Client: What surface does this minibinder cover on its target, a DUF4188 domain-containing protein from Priestia?

Target: MIHSNRVMAKPGQELVVFVIGMRINKWTAVHKWFPVFKAMPPMIRELYTNKKLGFLSLQGSFNLRTITLIQYWESVDQLTSYAKGPQHLKAWNSFYKQASKTNAVGIYHETYVIPAGNYESVYVNMPLFGLAKALGSETITKHTQTAKKRLNVKKPL

Starting binder: DDDDDDDDDLAGFAAILPQLLMILFQELVNSDDPEDANEFVDRIMRTADRIYNMGMNGASLDELERERDDFLQ

The two are predicted to dock like this:
């Protein structure tokens, strides 16, 4: 479903953006990077099936060497609780065992805590995507025509 | 005499597995539906293990590509 009008993500409360990924550094070291990859699908299953985590949505970018997942969360506390969960701990334990022995595979994450009103977006001819998938979408109006207006959405005090 | 640089089966295995896994993982990410997510994770885990074991046990490039194509149809 592709929206033909200009839309934005609905403004919301505090938002957490969590970027997580892996990189295959040595193609032929399949037995080193394969266990790291195998840990990721069960974590995605939990995100999609457990509605009480505080997870909002994700999107991915994939190329020959890398997986990049951008996740949107309601709060740091909820993300942290998920990160301490058994699926995530199992994945990290597998990675650290591999990383202590070889550089054939890498993993990383970045966490951004974004105050209410400190984010903006525009989508043109896109399906429901990214931040708008996480928060819902609304049509751009005269009050939200520019990035500055969208970033300066009515901050309380 | 080992000719590691000309081993098409090893090079093919190292290319085929990531290619397949990225496609299947992308389908999982795009599913959004919990029922679809469960199905895709099961497919990914079974397919990944099968092709990994085939490649580690010396399956030919043709065998690996056929298995990939059967899952991607």
């Amino acid at each position: 479903m592709i929206h033909s009008n200009r839309v934005m993500a609905k403004p919301g409360q505090e938002l957490v953006v969590f970027v997580i990924g892996m990189r295959i550094n040595k193609w032929t070291a399949v037995h080193k990077w394969f266990p790291v990859f195998k840990a990721m699908p069960p974590m995605i299953r939990e995100l999609y099936t457990n509605k009480k985590l505080g997870f909002l949505s994700l999107q991915g970018s994939f190329n020959l060497r890398t997986i990049t997942l951008i996740q949107y969360w309601e709060s740091v506390d909820q993300l942290t609780s998920y990160a301490k969960g058994p699926q995530h701990l199992k994945a990290w334990n597998s990675f650290y065992k591999q990383a202590s022995k070889t550089n054939a595979v890498g993993i990383y994450h970045e966490t951004y805590v974004i105050p209410a009103g400190n984010y903006e977006s525009v989508y043109v001819n896109m399906p429901l995507f990214g931040l708008a998938k996480a928060l819902g979408s609304e049509t751009i109006t005269k009050h939200t025509q520019t990035a500055k207006k969208r970033l300066n959405v009515k901050k309380p005090l | 005499d080992d000719d590691d640089d000309d081993d098409d089966d090893l090079a093919g295995f190292a290319a085929i597995l990531p290619q397949l896994l990225m496609i299947l993982f992308q389908e999982l990410v795009n599913s959004d539906d919990p029922e679809d997510a469960n199905e895709f994770v099961d497919r990914i885990m079974r397919t990944a293990d099968r092709i990994y074991n085939m490649g580690m046990n010396g399956a030919s490039l043709d065998e690996l590509e056929r298995e990939r194509d059967d899952f991607l149809q």

Consultant: A largely hydrophobic one. Binder helix 1 runs across target W27, W33, F34 and F37 to the strands bearing F62 and I67, while helix 2 forms salt bridges with target K38 and R45. All structures and outcomes here are computed, not measured.

Client: Call the best design so far the template. What does binder substitution E65→Q do?

Consultant: It makes no appreciable difference in silico, so the template stays. The position is on helix 3, where neither side chain keeps contact with the target.

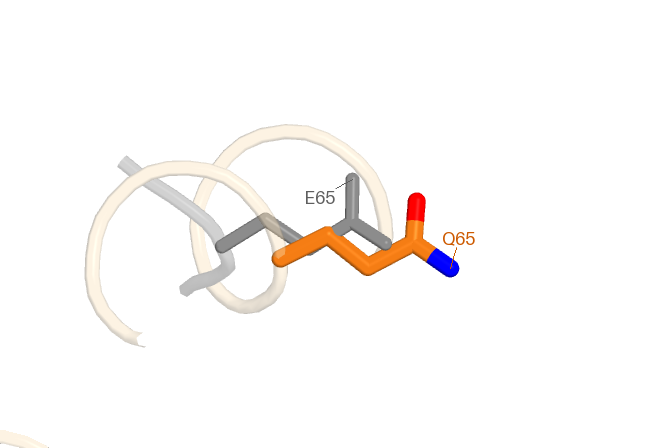
E65→Q, with no target residue nearby; close-ups show old side chains gray, new ones orange and target residues blue. Throughout, dashed lines are the polar contacts of just the one model drawn; the text follows the consensus of the predictions, so the two can differ.

Client: And M22→G + Q26→G + A37→H + R46→K?

Consultant: That mutant comes out behind in the prediction and is dropped. Binder M22 lay against target F62 and I67, and Q26 against F62; the glycines give up nearly all of this and may also loosen helix 1. On helix 2, H37 still meets target Y48, and position 46 stays uninvolved.

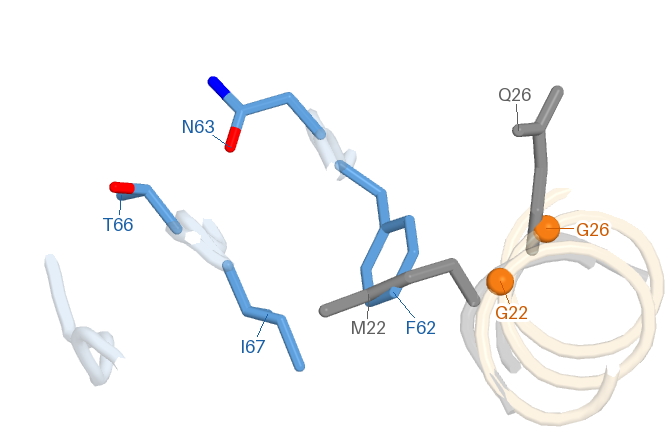
M22→G + Q26→G beside target F62 and I67.

Client: What about P18→L?

Consultant: It is predicted to strengthen binding and joins the template. Proline touched target I24, W27 and W33; leucine keeps W27 and trades the others for L64. It also restores a backbone NH within helix 1, so a more regular helix may contribute.

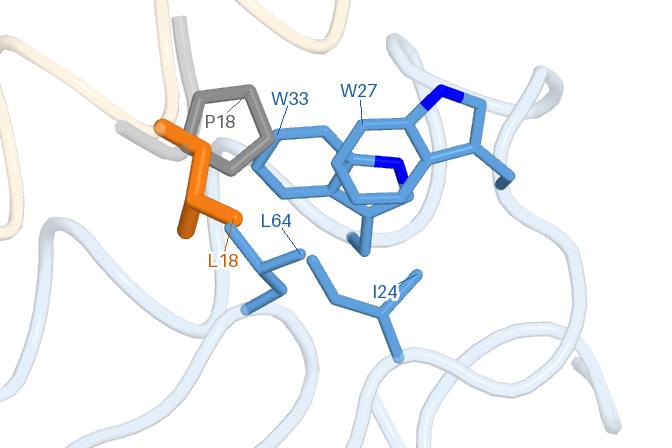
P18→L among target I24, W27, W33 and L64.

Client: How does V29→L fare?

Consultant: About level, so valine stays. In helix 1, valine spans target L58, Q59, G60 and F62, whereas leucine meets G60 and L69, apparently an even exchange.

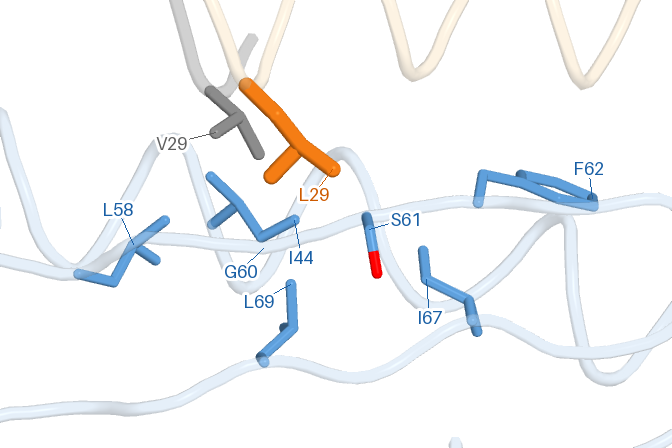
V29→L near target L58, G60, F62 and L69.

Client: And L28→I + V29→I + E35→D + N38→S?

Consultant: The prediction hardly moves, and none is kept. Binder I28 retains target P41 and I44, and I29 stays on the strands, suggesting tolerance for similar aliphatic shapes. Serine loses binder N38's hydrogen bond to target R45, without evident net cost.

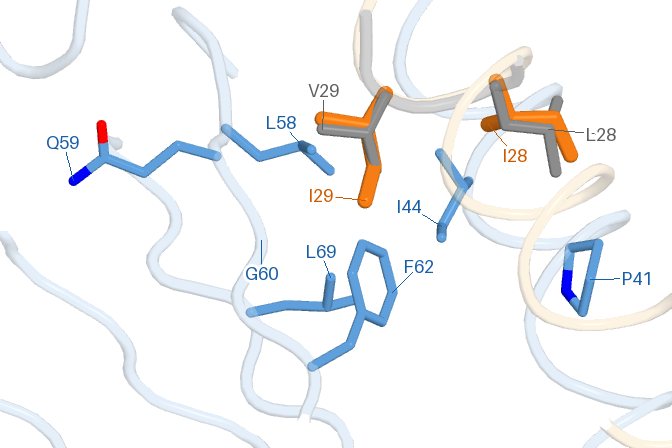
L28→I + V29→I near target P41, I44, L58 and F62.

Client: What does A14→M do?

Consultant: It underperforms in silico, so alanine stays. Methionine extends this helix 1 position's reach from target W27 to T28 and V30, while binder L18 shifts from target L64 to W33. These contacts don't readily explain the loss.

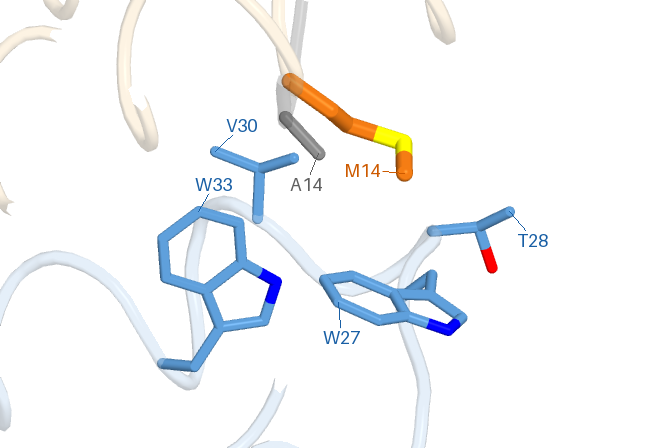
A14→M beside target W27, T28 and V30.

Client: And A11→V + L21→F + F25→R + Y52→E?

Consultant: This mutant falls far behind in the prediction and is discarded. It cannot be placed reliably, so its contacts are unknown. Binder F25 sat among target F37, M40, F62 and I67, and burying a charge there is a plausible culprit, though the substitutions aren't separated.

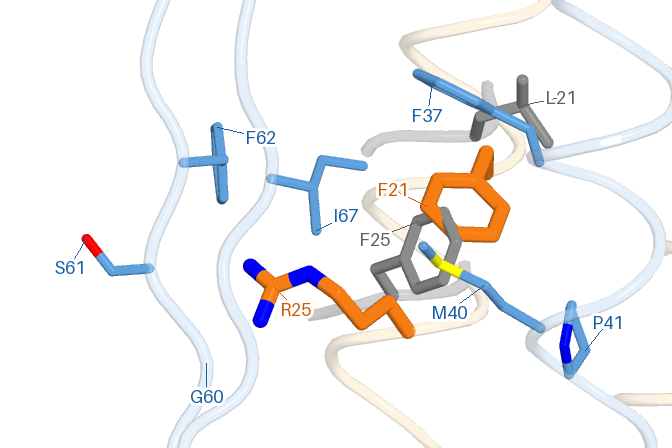
L21→F + F25→R with target F37, M40, F62 and I67.

Client: What about N30→Y?

Consultant: Predicted binding is essentially unchanged, and asparagine stays. Tyrosine gives this previously unengaged helix 1 position a hydrogen bond to the backbone of target G60, perhaps merely replacing one to water.

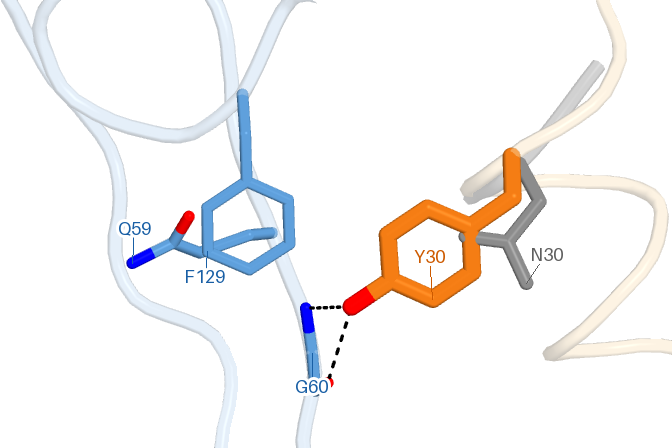
N30→Y near target Q59, G60 and F129.

Client: How about A11→L + A37→N + N38→F + Y52→T?

Consultant: It outperforms the template in silico and replaces it. Binder L11 rests on target T28, which alanine only grazed. On helix 2, F38 exchanges a hydrogen bond to target R45 for packing against R45, Y48 and T49, a plausible seat for an aromatic ring. Binder T52 keeps target F34 but releases V30 and H31, and binder N37 makes no lasting contact. The credit belongs to the set.

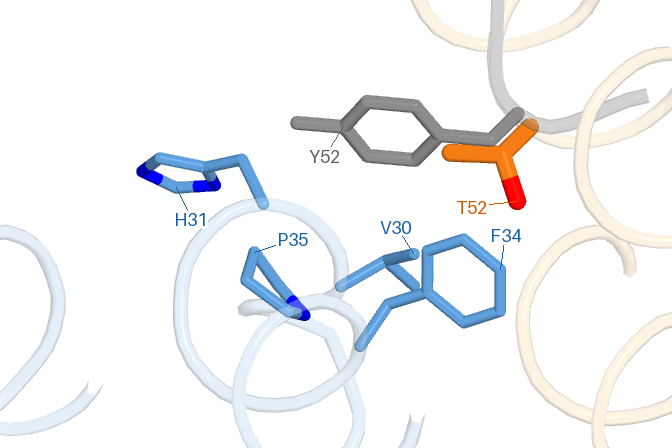
Y52→T beside target V30, H31 and F34.

Client: And D7→L + L10→V + L18→F + D49→L?

Consultant: It is predicted to weaken binding greatly and isn't kept. Binder L49 cannot form aspartate's salt bridge with target K38, and the bulkier F18 leaves target W33 and F62 for I24 and L64. Either could matter; binder positions 7 and 10 meet target T28 as before.

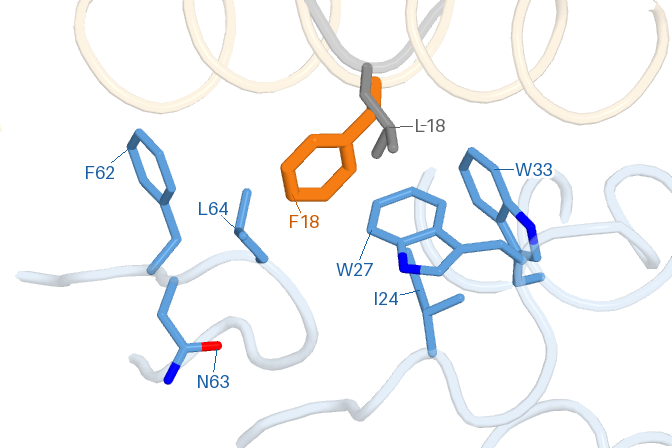
L18→F among target I24, W27, W33, F62 and L64.

Client: What does D62→E do?

Consultant: It ties with the template, which stands. Neither acid engages the target from helix 3.

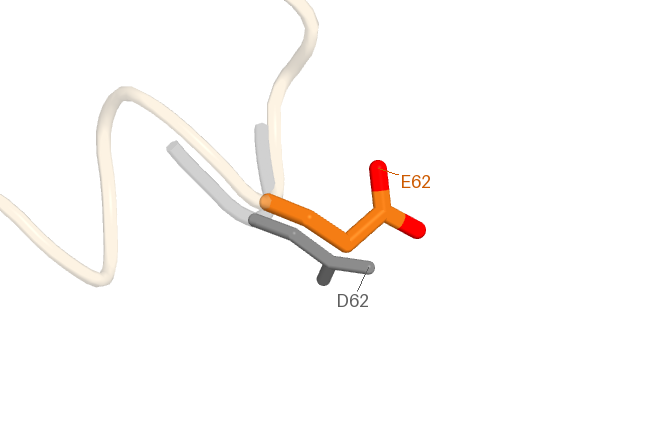
D62→E, with no target residue close enough to draw.

Client: And D7→E + F13→Y + N30→T + V41→I?

Consultant: The mutant underperforms heavily in silico and is dropped. In this template, binder N30 hydrogen-bonds to the backbone of target G60; threonine doesn't. Binder Y13 still meets target V30, but I41 loses a faint touch on target R45. Elsewhere, binder L28 and F38 let go of target Y48, and E35 of target K51, suggesting a wider shift.

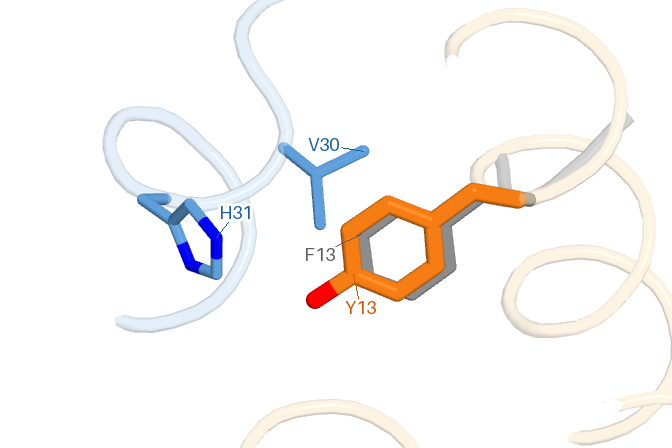
F13→Y beside target V30 and H31.

Client: What about L11→M?

Consultant: It comes out even, so leucine remains. Methionine keeps target T28 and adds W27, but the extra contact brings no predicted benefit.

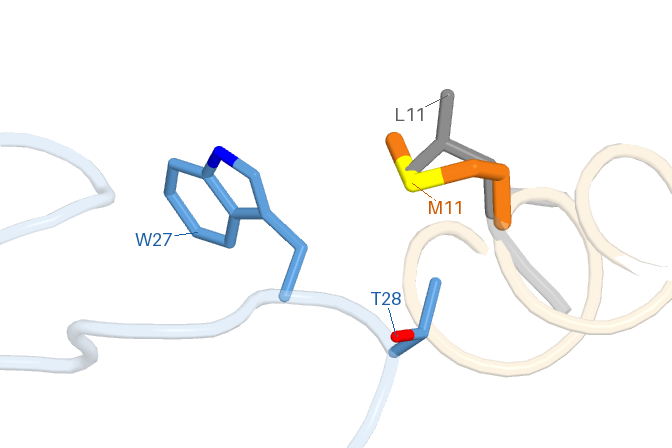
L11→M beside target W27 and T28.

Client: And L11→Q + F13→M + F25→M + T52→I?

Consultant: The prediction puts it far behind, and the template holds. Binder F25 contacted target M40, G60, S61, F62, I67 and L69; methionine reaches only F37 and F62. The other substitutions keep their partners, so I suspect a flexible chain fills this hollow less well than a ring.

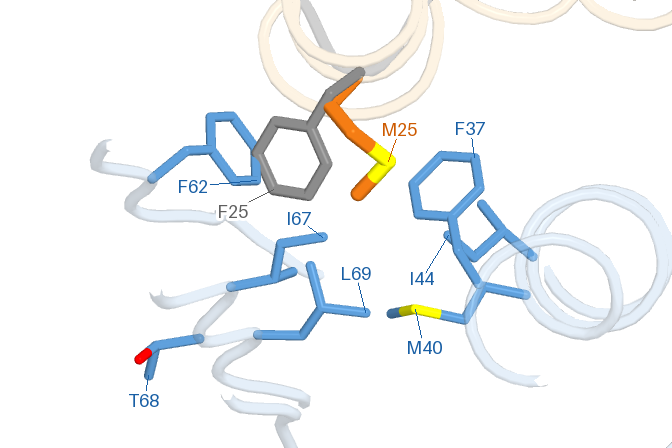
F25→M among target F37, M40, F62, I67 and L69.

Client: How does L17→M + L24→F + P34→N + E35→K fare?

Consultant: Much weaker binding is predicted, so it is set aside. On helix 2, positions 34 and 35 both leave target Y48, and the charge reversal removes a salt bridge with target K51. Binder M17 adds target V30 and F24 adds target P41, evidently without rescuing the mutant.

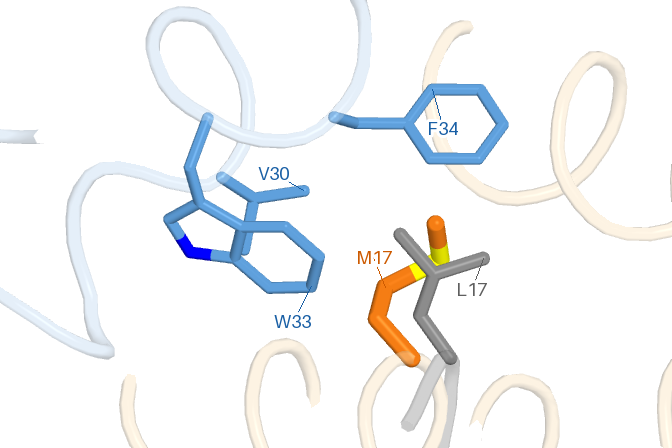
L17→M beside target V30, W33 and F34.

Client: And D1→N + L24→A + E35→R + D42→E?

Consultant: It underperforms in silico and isn't adopted. Binder A24 no longer reaches target F37, and R35 stays on target Y48 but loses the bridge to K51; either loss may contribute. Binder E42 preserves the pairing with target R45, and position 1 stays free.

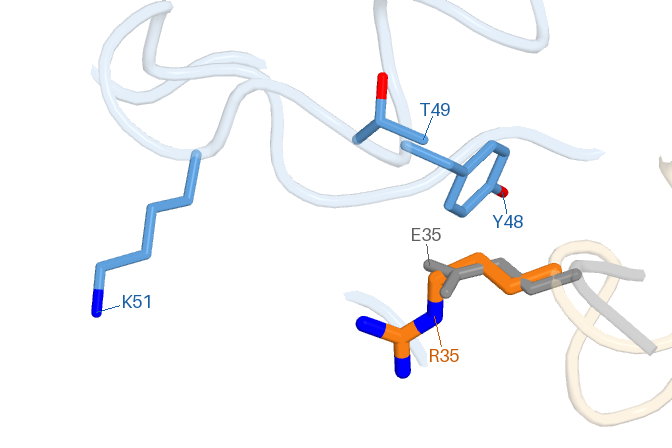
E35→R near target Y48, T49 and K51.

Client: What about L10→D + L24→F + L28→K + D42→L?

Consultant: It comes out far behind and is rejected, with no dependable model of the complex. Charges replace leucines that lay on target T28, P41 and I44, and the acid paired with target R45 disappears. Those mismatches are likely causes, inferred from the old contacts alone.

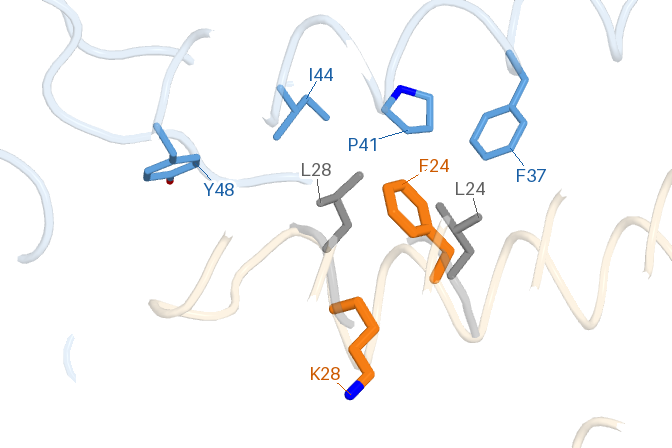
L24→F + L28→K with target F37, P41, I44 and Y48.

Client: Which design is best overall?

Consultant: The one carrying A11→L + P18→L + A37→N + N38→F + Y52→T, which far outperforms the start in silico and has a confidently modelled interface: DDDDDDDDDLLGFAAILLQLLMILFQELVNSDDPEDNFEFVDRIMRTADRITNMGMNGASLDELERERDDFLQ

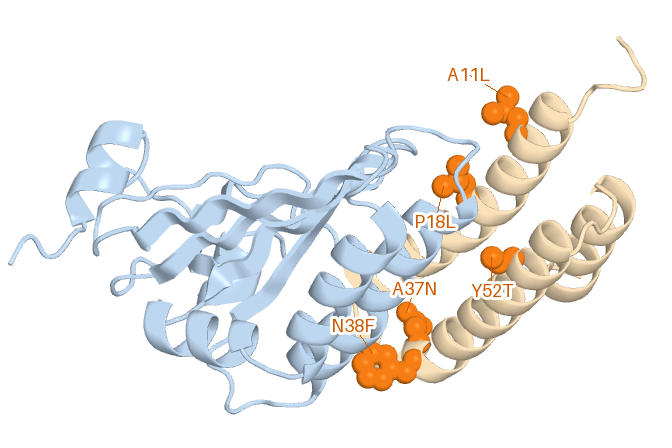
The final complex, target pale blue and binder pale orange, with side chains changed from the start as orange spheres.

Client: So what does this target want from a binder?

Consultant: The predictions favor a hydrophobic face on helix 1: leucines at 17, 18, 21 and 24 over target W27, W33, F34 and F37, phenylalanine at 25 between target M40 and the strands, and aliphatic residues at 28 and 29. Leucine replacing proline at 18 is the only gain isolated to one substitution.

On helix 2, they favor F38 against target Y48, and acids at 35, 42 and 49 facing target K51, R45 and K38, though that evidence comes from combined substitutions. They argue against glycines or charges in the hydrophobic face, methionine at 14 and, tentatively, positive charge at 35. The conservative helix 3 substitutions change little, and added contact alone doesn't ensure better predicted binding.